Biochemist: What surface does this antibody Fv cover on its target, the sulfur carrier protein ThiS from Helicobacter?

The target sequence is: MELIINGEIKTFSNNISISNLLKELSIEERVVAISLNLDIVKKELWDQTILKDNDRLELLQFMSGG

The starting design is: VH: QVQLVQSGAEVKKPGASVKVSCKAFGYTSTKYLIHWVRQAPGQGLEWVGWILFKKGVTNYAQKFQGRVTMTRDTSISTAYMELSRLRSDDTAVYYCARQELETPPSIIWGQGTMVTVSS VL: DIQMTQSPSSVSASVGDRVTIACRASESINKYLNWYQQRPGKAPQLLIYAASTLESGVPSRFSGSGSGTDFTLTINSLQPEDFATYYCQQDRRTLWTFGGGTKLEIK

Backbone model:
Amino acid sequence: MELIINGEIKTFSNNISISNLLKELSIEERVVAISLNLDIVKKELWDQTILKDNDRLELLQFMSGG
Amino acid sequence: QVQLVQSGAEVKKPGASVKVSCKAFGYTSTKYLIHWVRQAPGQGLEWVGWILFKKGVTNYAQKFQGRVTMTRDTSISTAYMELSRLRSDDTAVYYCARQELETPPSIIWGQGTMVTVSS
Amino acid sequence: DIQMTQSPSSVSASVGDRVTIACRASESINKYLNWYQQRPGKAPQLLIYAASTLESGVPSRFSGSGSGTDFTLTINSLQPEDFATYYCQQDRRTLWTFGGGTKLEIK
Repeated sequence: MELIINGEIKTFSNNISISNLLKELSIEERVVAISLNLDIVKKELWDQTILKDNDRLELLQFMSGG
Repeated sequence: QVQLVQSGAEVKKPGASVKVSCKAFGYTSTKYLIHWVRQAPGQGLEWVGWILFKKGVTNYAQKFQGRVTMTRDTSISTAYMELSRLRSDDTAVYYCARQELETPPSIIWGQGTMVTVSS
Repeated sequence: DIQMTQSPSSVSASVGDRVTIACRASESINKYLNWYQQRPGKAPQLLIYAASTLESGVPSRFSGSGSGTDFTLTINSLQPEDFATYYCQQDRRTLWTFGGGTKLEIK
């Protein structure tokens, strides 16, 4: 399935959760907030929120060091 | 240039609550955290939590979960930290610190607010 | 939580000396390590970020090194204004943790 993450298209397995997405991206502990299709998803819901094809995510995270 | 100015010193009795403010002056982005960090007299720095200023999302250190509430008023560029059920070991200087999330790391500290809890 | 262990807890040195301060993380934090300077009665100030990058306006006598779990702050040719407490801090995760601090005193 394809996801739009911070404006970029990326391909992932079907039926993954937000939590599994963050693990695949290796950023799970640096993310501050997630917007799924313009709505904030609270952290306690990340494990149970299943992504579908063409979902749009905005990931707000700590910047990489300079 | 951003500057953080905190509210004045507080003296409280055990069991009371305190609310410390942190006002930003100067040009600011919309994607930043306000961290709260405390320092007991003669001791090290202890992280209390953060608030994502624009959206109000919070994250608290486990030690403070259930006793701390972080809020903000975006109309006056001010963040707040409220700590309840105070006890003597909450006596500390409380700092706010602003962390940019979309630019190179820029961490700016307020001047600190002394909170004294005494019977 | 990622625990930060800082050593030594204090050091006495003279103006002109070279001082090395160590910081160890309980798990890999890659390069996500900051150093702060705190003068008595003042707020901490960011000195070094990303393990080795000097914050703007920081003198070149300060340097940082390391990655993973082991990090070092080095101050070459100490100046009178360098006598302060130094803290390491990880931001590999959004929750911050600090080292216990190293107090640098004039001998």

Structural biologist: It covers a hydrophobic patch on the strands, a neighboring helical segment and the C-terminal tail. The complexes are models, and every binding outcome is a prediction drawn from them, with nothing measured. Numbering is sequential along each chain; antibody residues carry VH or VL, and the rest belong to the target.

VH L33, VH W50, VH L52 and VH L101 gather around V32, L60 and F62. VL CDR3 lies along E29 and R30 and reaches F62.

Biochemist: The first candidate is VH E102->N, in CDR3, where the glutamate only grazes M63. Is its predicted binding better, worse or the same as that of the start?

Structural biologist: Far better, and it becomes the current lead. The asparagine hydrogen-bonds to the backbone of L59 and Q61, rests against L60, and pairs its own backbone with that of Q61. A short, neutral amide can donate hydrogen bonds to an exposed strand, which a carboxylate cannot, and that probably explains the gain. VL D91 also picks up a salt bridge with R30.

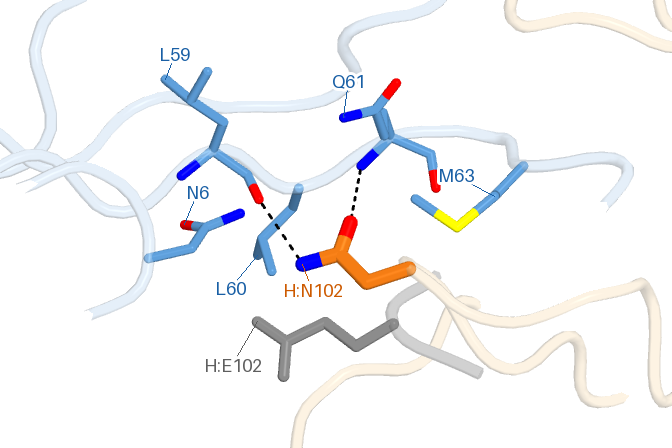
VH E102->N near N6, L59, L60, Q61 and M63, with the old binder laid onto the new pose, the old side chain gray, the new one orange and target residues blue. Here and below, any dashes link polar atoms that lie close in one sampled model; some don't hold up in repeat predictions, and the text doesn't count them.

Biochemist: Next door, VH L101 touches V32, Q61 and F62. Is VH L101->N likely to harm binding?

Structural biologist: Yes, it is predicted to be very harmful. The model finds no reliable placement for this candidate, so I cannot describe new contacts. Presumably a polar amide is a poor substitute for leucine against valine and phenylalanine.

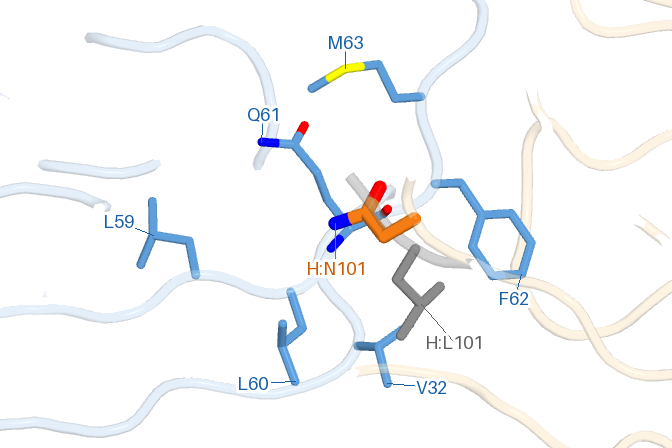
VH L101->N laid onto the earlier design's pose, beside V32 and L59 through M63.

Biochemist: In CDR3, VL D91 holds R30 through a salt bridge and a backbone hydrogen bond, and touches F62. Is VL D91->E going to bind worse?

Structural biologist: No, about equally in the prediction, so the lead keeps aspartate. Glutamate retains the backbone bond and the F62 contact but drops the salt bridge. That particular pairing seems dispensable, at least while the residue stays acidic.

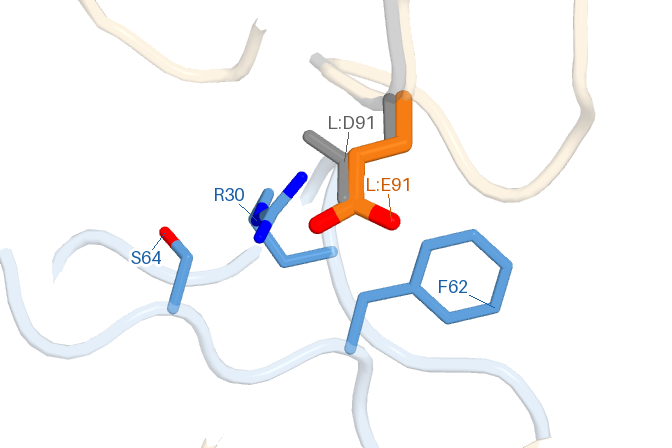
VL D91->E with R30, F62 and S64.

Biochemist: In the same loop, VL T94 nestles against R30, V31, V32 and F62. Is binding diminished with VL T94->N?

Structural biologist: Yes, predicted binding is diminished. Asparagine hydrogen-bonds to the V31 backbone and still meets F62, but loses the other packing. Threonine's branched shape and methyl group probably fit this partly nonpolar spot better.

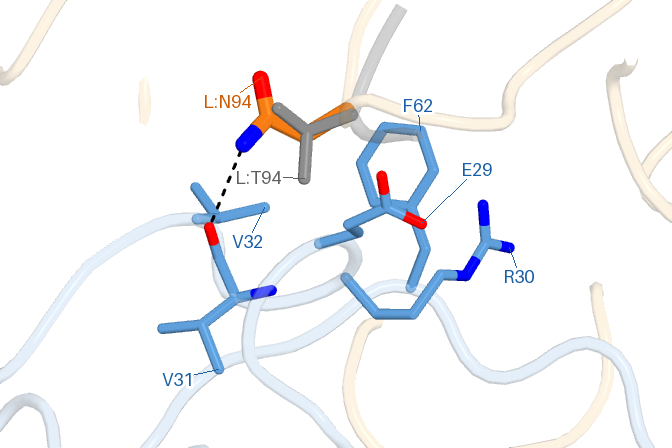
VL T94->N with E29 through V32 and F62.

Biochemist: VL T94->E replaces that same threonine. Is it better, worse or the same as the current lead?

Structural biologist: It is predicted to be worse. Glutamate touches V32 and forms a salt bridge with K43, but leaves R30, V31 and F62, while VH L33 and VH W50 both lose V32. The new ion pair apparently cannot repay the lost packing.

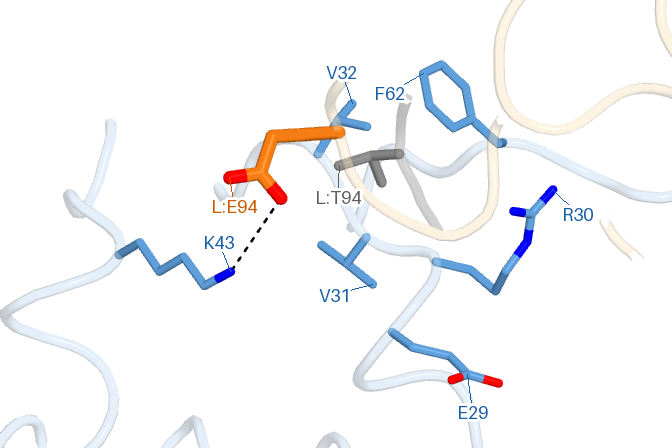
VL T94->E with E29 through V32, K43 and F62.

Biochemist: VL R92 has a salt bridge with E29 and a backbone hydrogen bond to R30. Is VL R92->K likely to be harmful?

Structural biologist: No, it is predicted to be neutral, and arginine stays. Lysine makes both interactions, as one might expect from another long, positive side chain. An added contact between VH P104 and G65 brings no evident advantage.

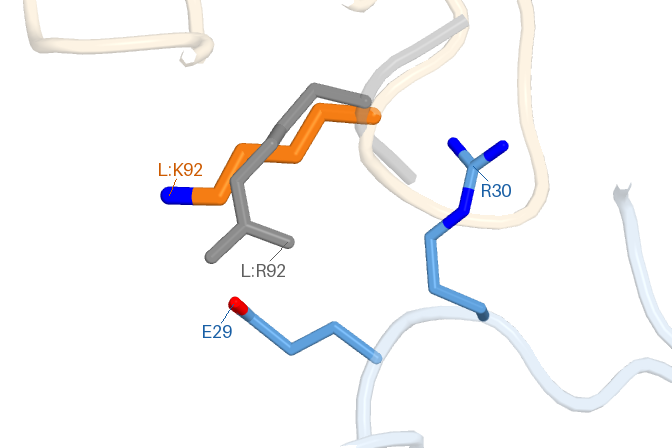
VL R92->K with E29 and R30.

Biochemist: In CDR2, VH L52 leans on L60. Is VH L52->V going to bind worse?

Structural biologist: No, it is predicted to bind better, and the change joins VH N102 in the current lead. Valine sits against V32, while VH K55 gains a hydrogen bond to S35, a salt bridge with E58 and contact with L60. The smaller hydrophobic residue may let the whole loop settle closer to the strands.

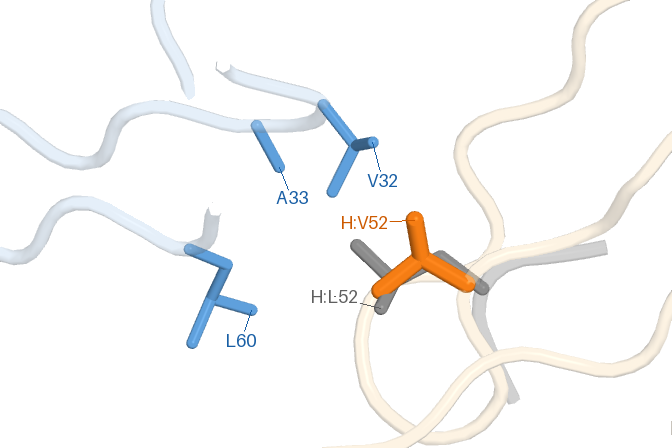
VH L52->V with V32, A33 and L60.

Biochemist: Back to VL D91, which pairs with R30 and touches F62. Is binding diminished with VL D91->F?

Structural biologist: Yes, greatly, according to the prediction. The ring contacts F62 and S64, but both the salt bridge and the backbone bond to R30 disappear, and the positive VL R92 ends up close to R30. Since glutamate is tolerated without the bridge, the likelier trouble is the ring's bulk, the lost backbone bond and the absence of an acid to offset those positive charges.

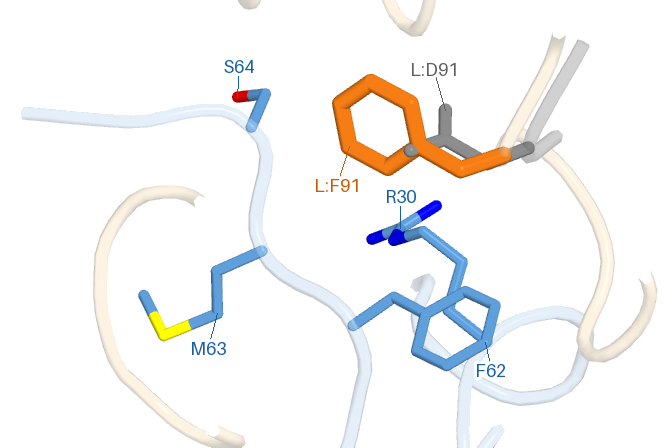
VL D91->F with R30, F62, M63 and S64.

Biochemist: In the current lead, VH L101 lies among V32, L60 and F62. Is VH L101->F likely to hurt?

Structural biologist: Yes, the predicted loss is large. Phenylalanine reaches all three plus Q61, and VH K31 and VL R92 gain polar contacts. However, VH V52 comes off V32, and VH K55 and VH N102 come off L60. I infer that the larger ring props its neighbors away. Taken with the asparagine result, this suggests that size matters here as well as hydrophobicity.

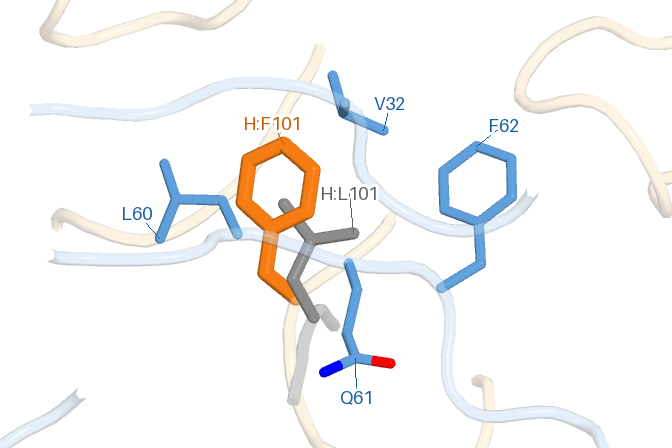
VH L101->F with V32, L60, Q61 and F62.

Biochemist: In CDR1, VH L33 contacts V32 and F62. Is VH L33->K better, worse or the same?

Structural biologist: Far worse in the prediction, with no trustworthy binding arrangement to inspect. Lysine would probably bury a charge against two nonpolar side chains that cannot replace the water it gives up.

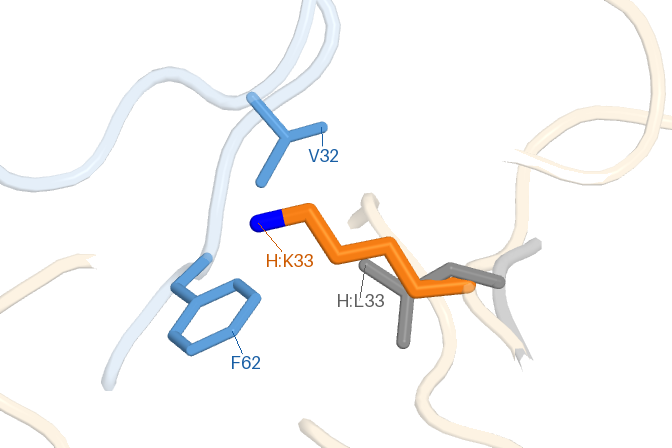
VH L33->K laid onto the earlier design's pose, beside V32 and F62.

Biochemist: VH V52 rests on V32. Is VH V52->K likely to be harmful?

Structural biologist: Yes, it is expected to be severely harmful. Here too the modeled complex is too uncertain to read contacts from. With valine ahead of leucine, the position seems to prefer something compact and nonpolar, and lysine is both long and charged.

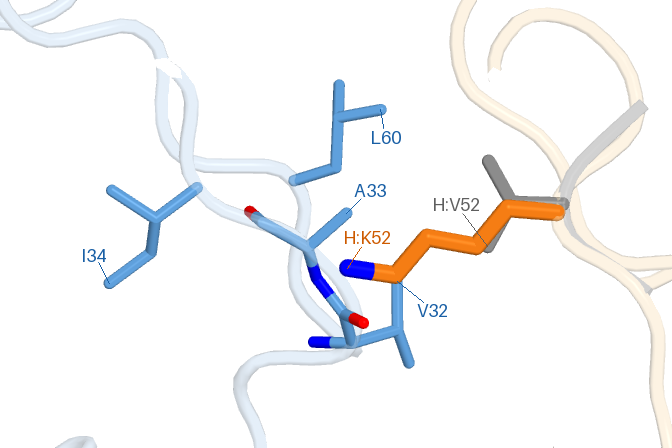
VH V52->K laid onto the earlier design's pose, beside V32, A33, I34 and L60.

Biochemist: VL R92 now has just its salt bridge with E29. Is VL R92->Q going to bind worse?

Structural biologist: No, computed binding is about equal, and the lead is unchanged. Glutamine hydrogen-bonds to E29 instead. A polar partner appears to be enough here, with or without a positive charge.

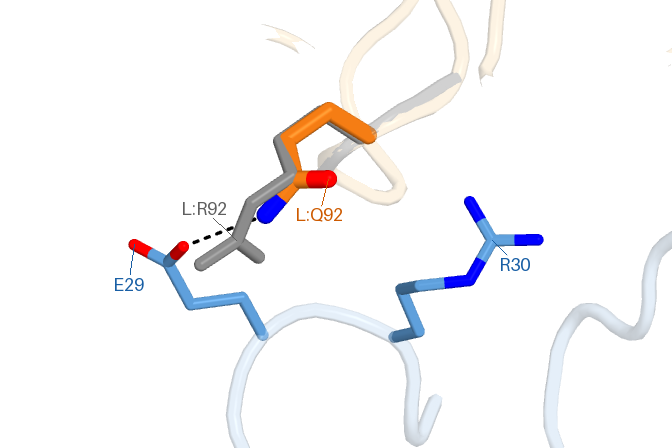
VL R92->Q with E29 and R30.

Biochemist: In CDR2, VH K55 hydrogen-bonds to S35, touches I40 and L60, and forms a salt bridge with E58. Is binding diminished with VH K55->R?

Structural biologist: Yes, it is diminished in the model. Arginine keeps S35 and I40 but loses E58 and L60. The charge is the same, so the broader guanidinium group probably fits less well between these residues.

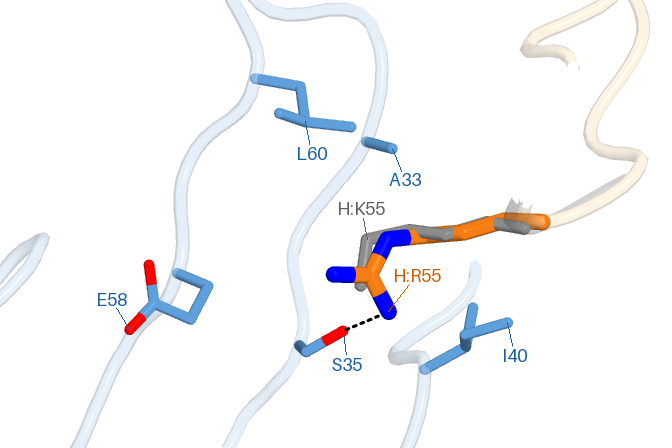
VH K55->R with A33, S35, I40, E58 and L60.

Biochemist: And VH K55->Y, replacing the same lysine: better, worse or the same?

Structural biologist: Predicted to be better, and it is carried into the current lead. Tyrosine hydrogen-bonds to S35 and E58 and lies against both, as well as I40 and L60. Meanwhile VH K54 takes over the salt bridge with E58, and VH V52 adds contact with A33, although VL T94 loses a backbone bond to E29. A ring tipped with a hydroxyl seems well matched to this mixed polar and nonpolar surface.

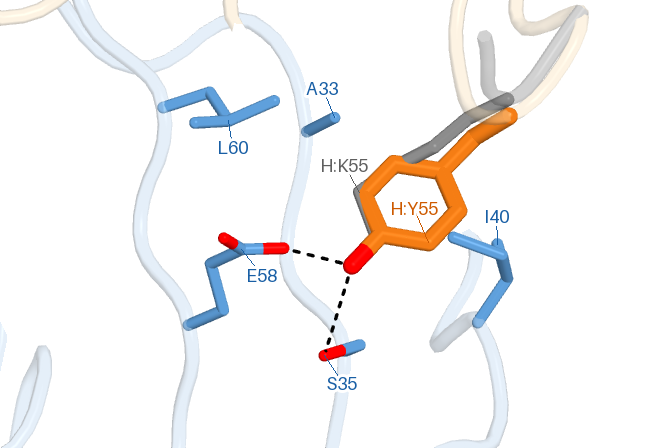
VH K55->Y with A33, S35, I40, E58 and L60.

Biochemist: VL R93 lies against E29 and forms a salt bridge with it. Is VL R93->Y likely to be harmful?

Structural biologist: No, the prediction is neutral, so arginine remains. Tyrosine keeps the packing against E29 without the ion pair, which suggests that this charge contributes little.

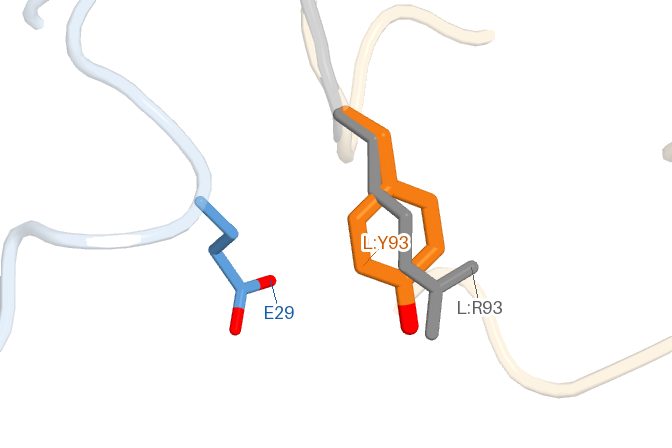
VL R93->Y with E29.

Biochemist: VL T94 now touches R30, V32 and F62. Is VL T94->D going to bind worse?

Structural biologist: Yes, it is predicted to be worse. Aspartate forms a salt bridge with K43 and gives up all three contacts. As with asparagine and glutamate, a new polar interaction seems to be worth less than threonine's fit.

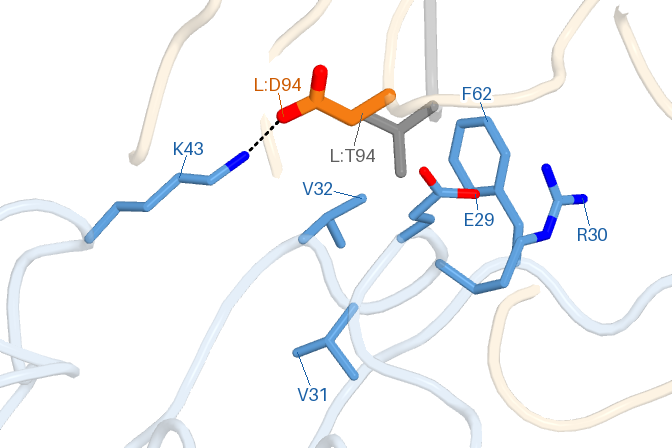
VL T94->D with E29 through V32, K43 and F62.

Biochemist: VH N102 bonds to the backbone of L59 and Q61 and rests on L60. Is binding diminished with VH N102->T?

Structural biologist: Yes, modeled binding is diminished. Threonine merely brushes M63, and the bonds to the strand are gone. VH Y55 also loses its S35 hydrogen bond and its packing against E58, and VH L101 loses V32. Being neutral and polar is apparently insufficient without the reach and geometry of the amide.

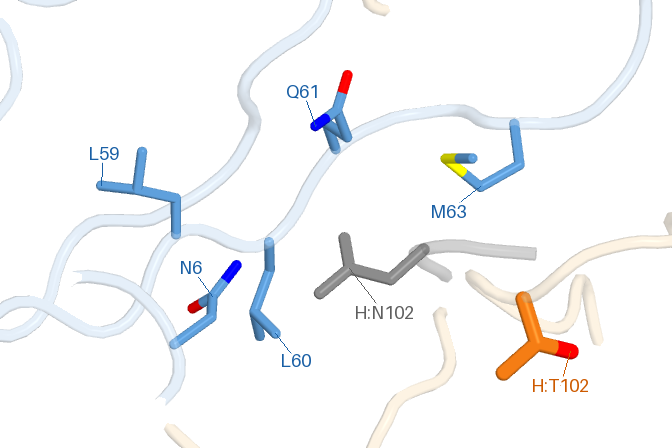
VH N102->T with N6, L59, L60, Q61 and M63.

Biochemist: Which design comes out best overall?

Structural biologist: The one combining VH E102->N, VH L52->V and VH K55->Y, with VL unchanged. It is predicted to bind far better than the start, and its interface is modeled with confidence.

Its sequence is: VH: QVQLVQSGAEVKKPGASVKVSCKAFGYTSTKYLIHWVRQAPGQGLEWVGWIVFKYGVTNYAQKFQGRVTMTRDTSISTAYMELSRLRSDDTAVYYCARQELNTPPSIIWGQGTMVTVSS VL: DIQMTQSPSSVSASVGDRVTIACRASESINKYLNWYQQRPGKAPQLLIYAASTLESGVPSRFSGSGSGTDFTLTINSLQPEDFATYYCQQDRRTLWTFGGGTKLEIK

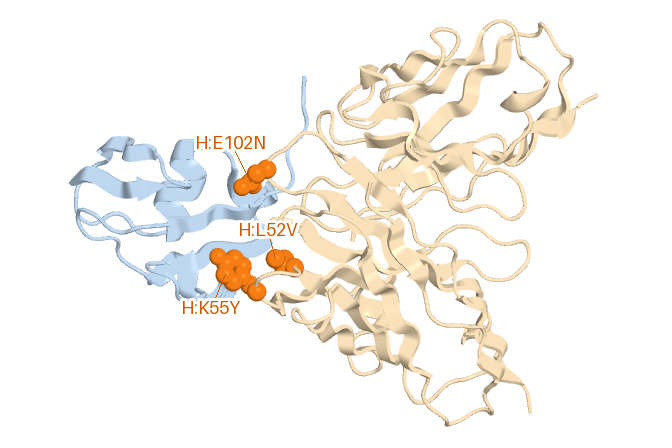
The whole final complex, with the target pale blue, the binder pale orange and the side chains that differ from the start as orange spheres.

Biochemist: So what does this target want from a binder?

Structural biologist: The predictions favor closely sized aliphatic side chains over V32, L60 and F62: leucine at VH 33 and VH 101, and valine at VH 52. Around that core, they favor asparagine at VH 102 to bond with the backbone of L59 and Q61, and tyrosine at VH 55 to span S35, I40, E58 and L60. Near R30 and F62, they favor an acid at VL 91 and threonine at VL 94. VL 92 and VL 93, facing E29, tolerate the substitutions tried.

They argue against lysine or asparagine in the core positions where each is tried, phenylalanine at VH 101 or VL 91, arginine at VH 55, and trading the packing of VL T94 for a hydrogen bond or a salt bridge.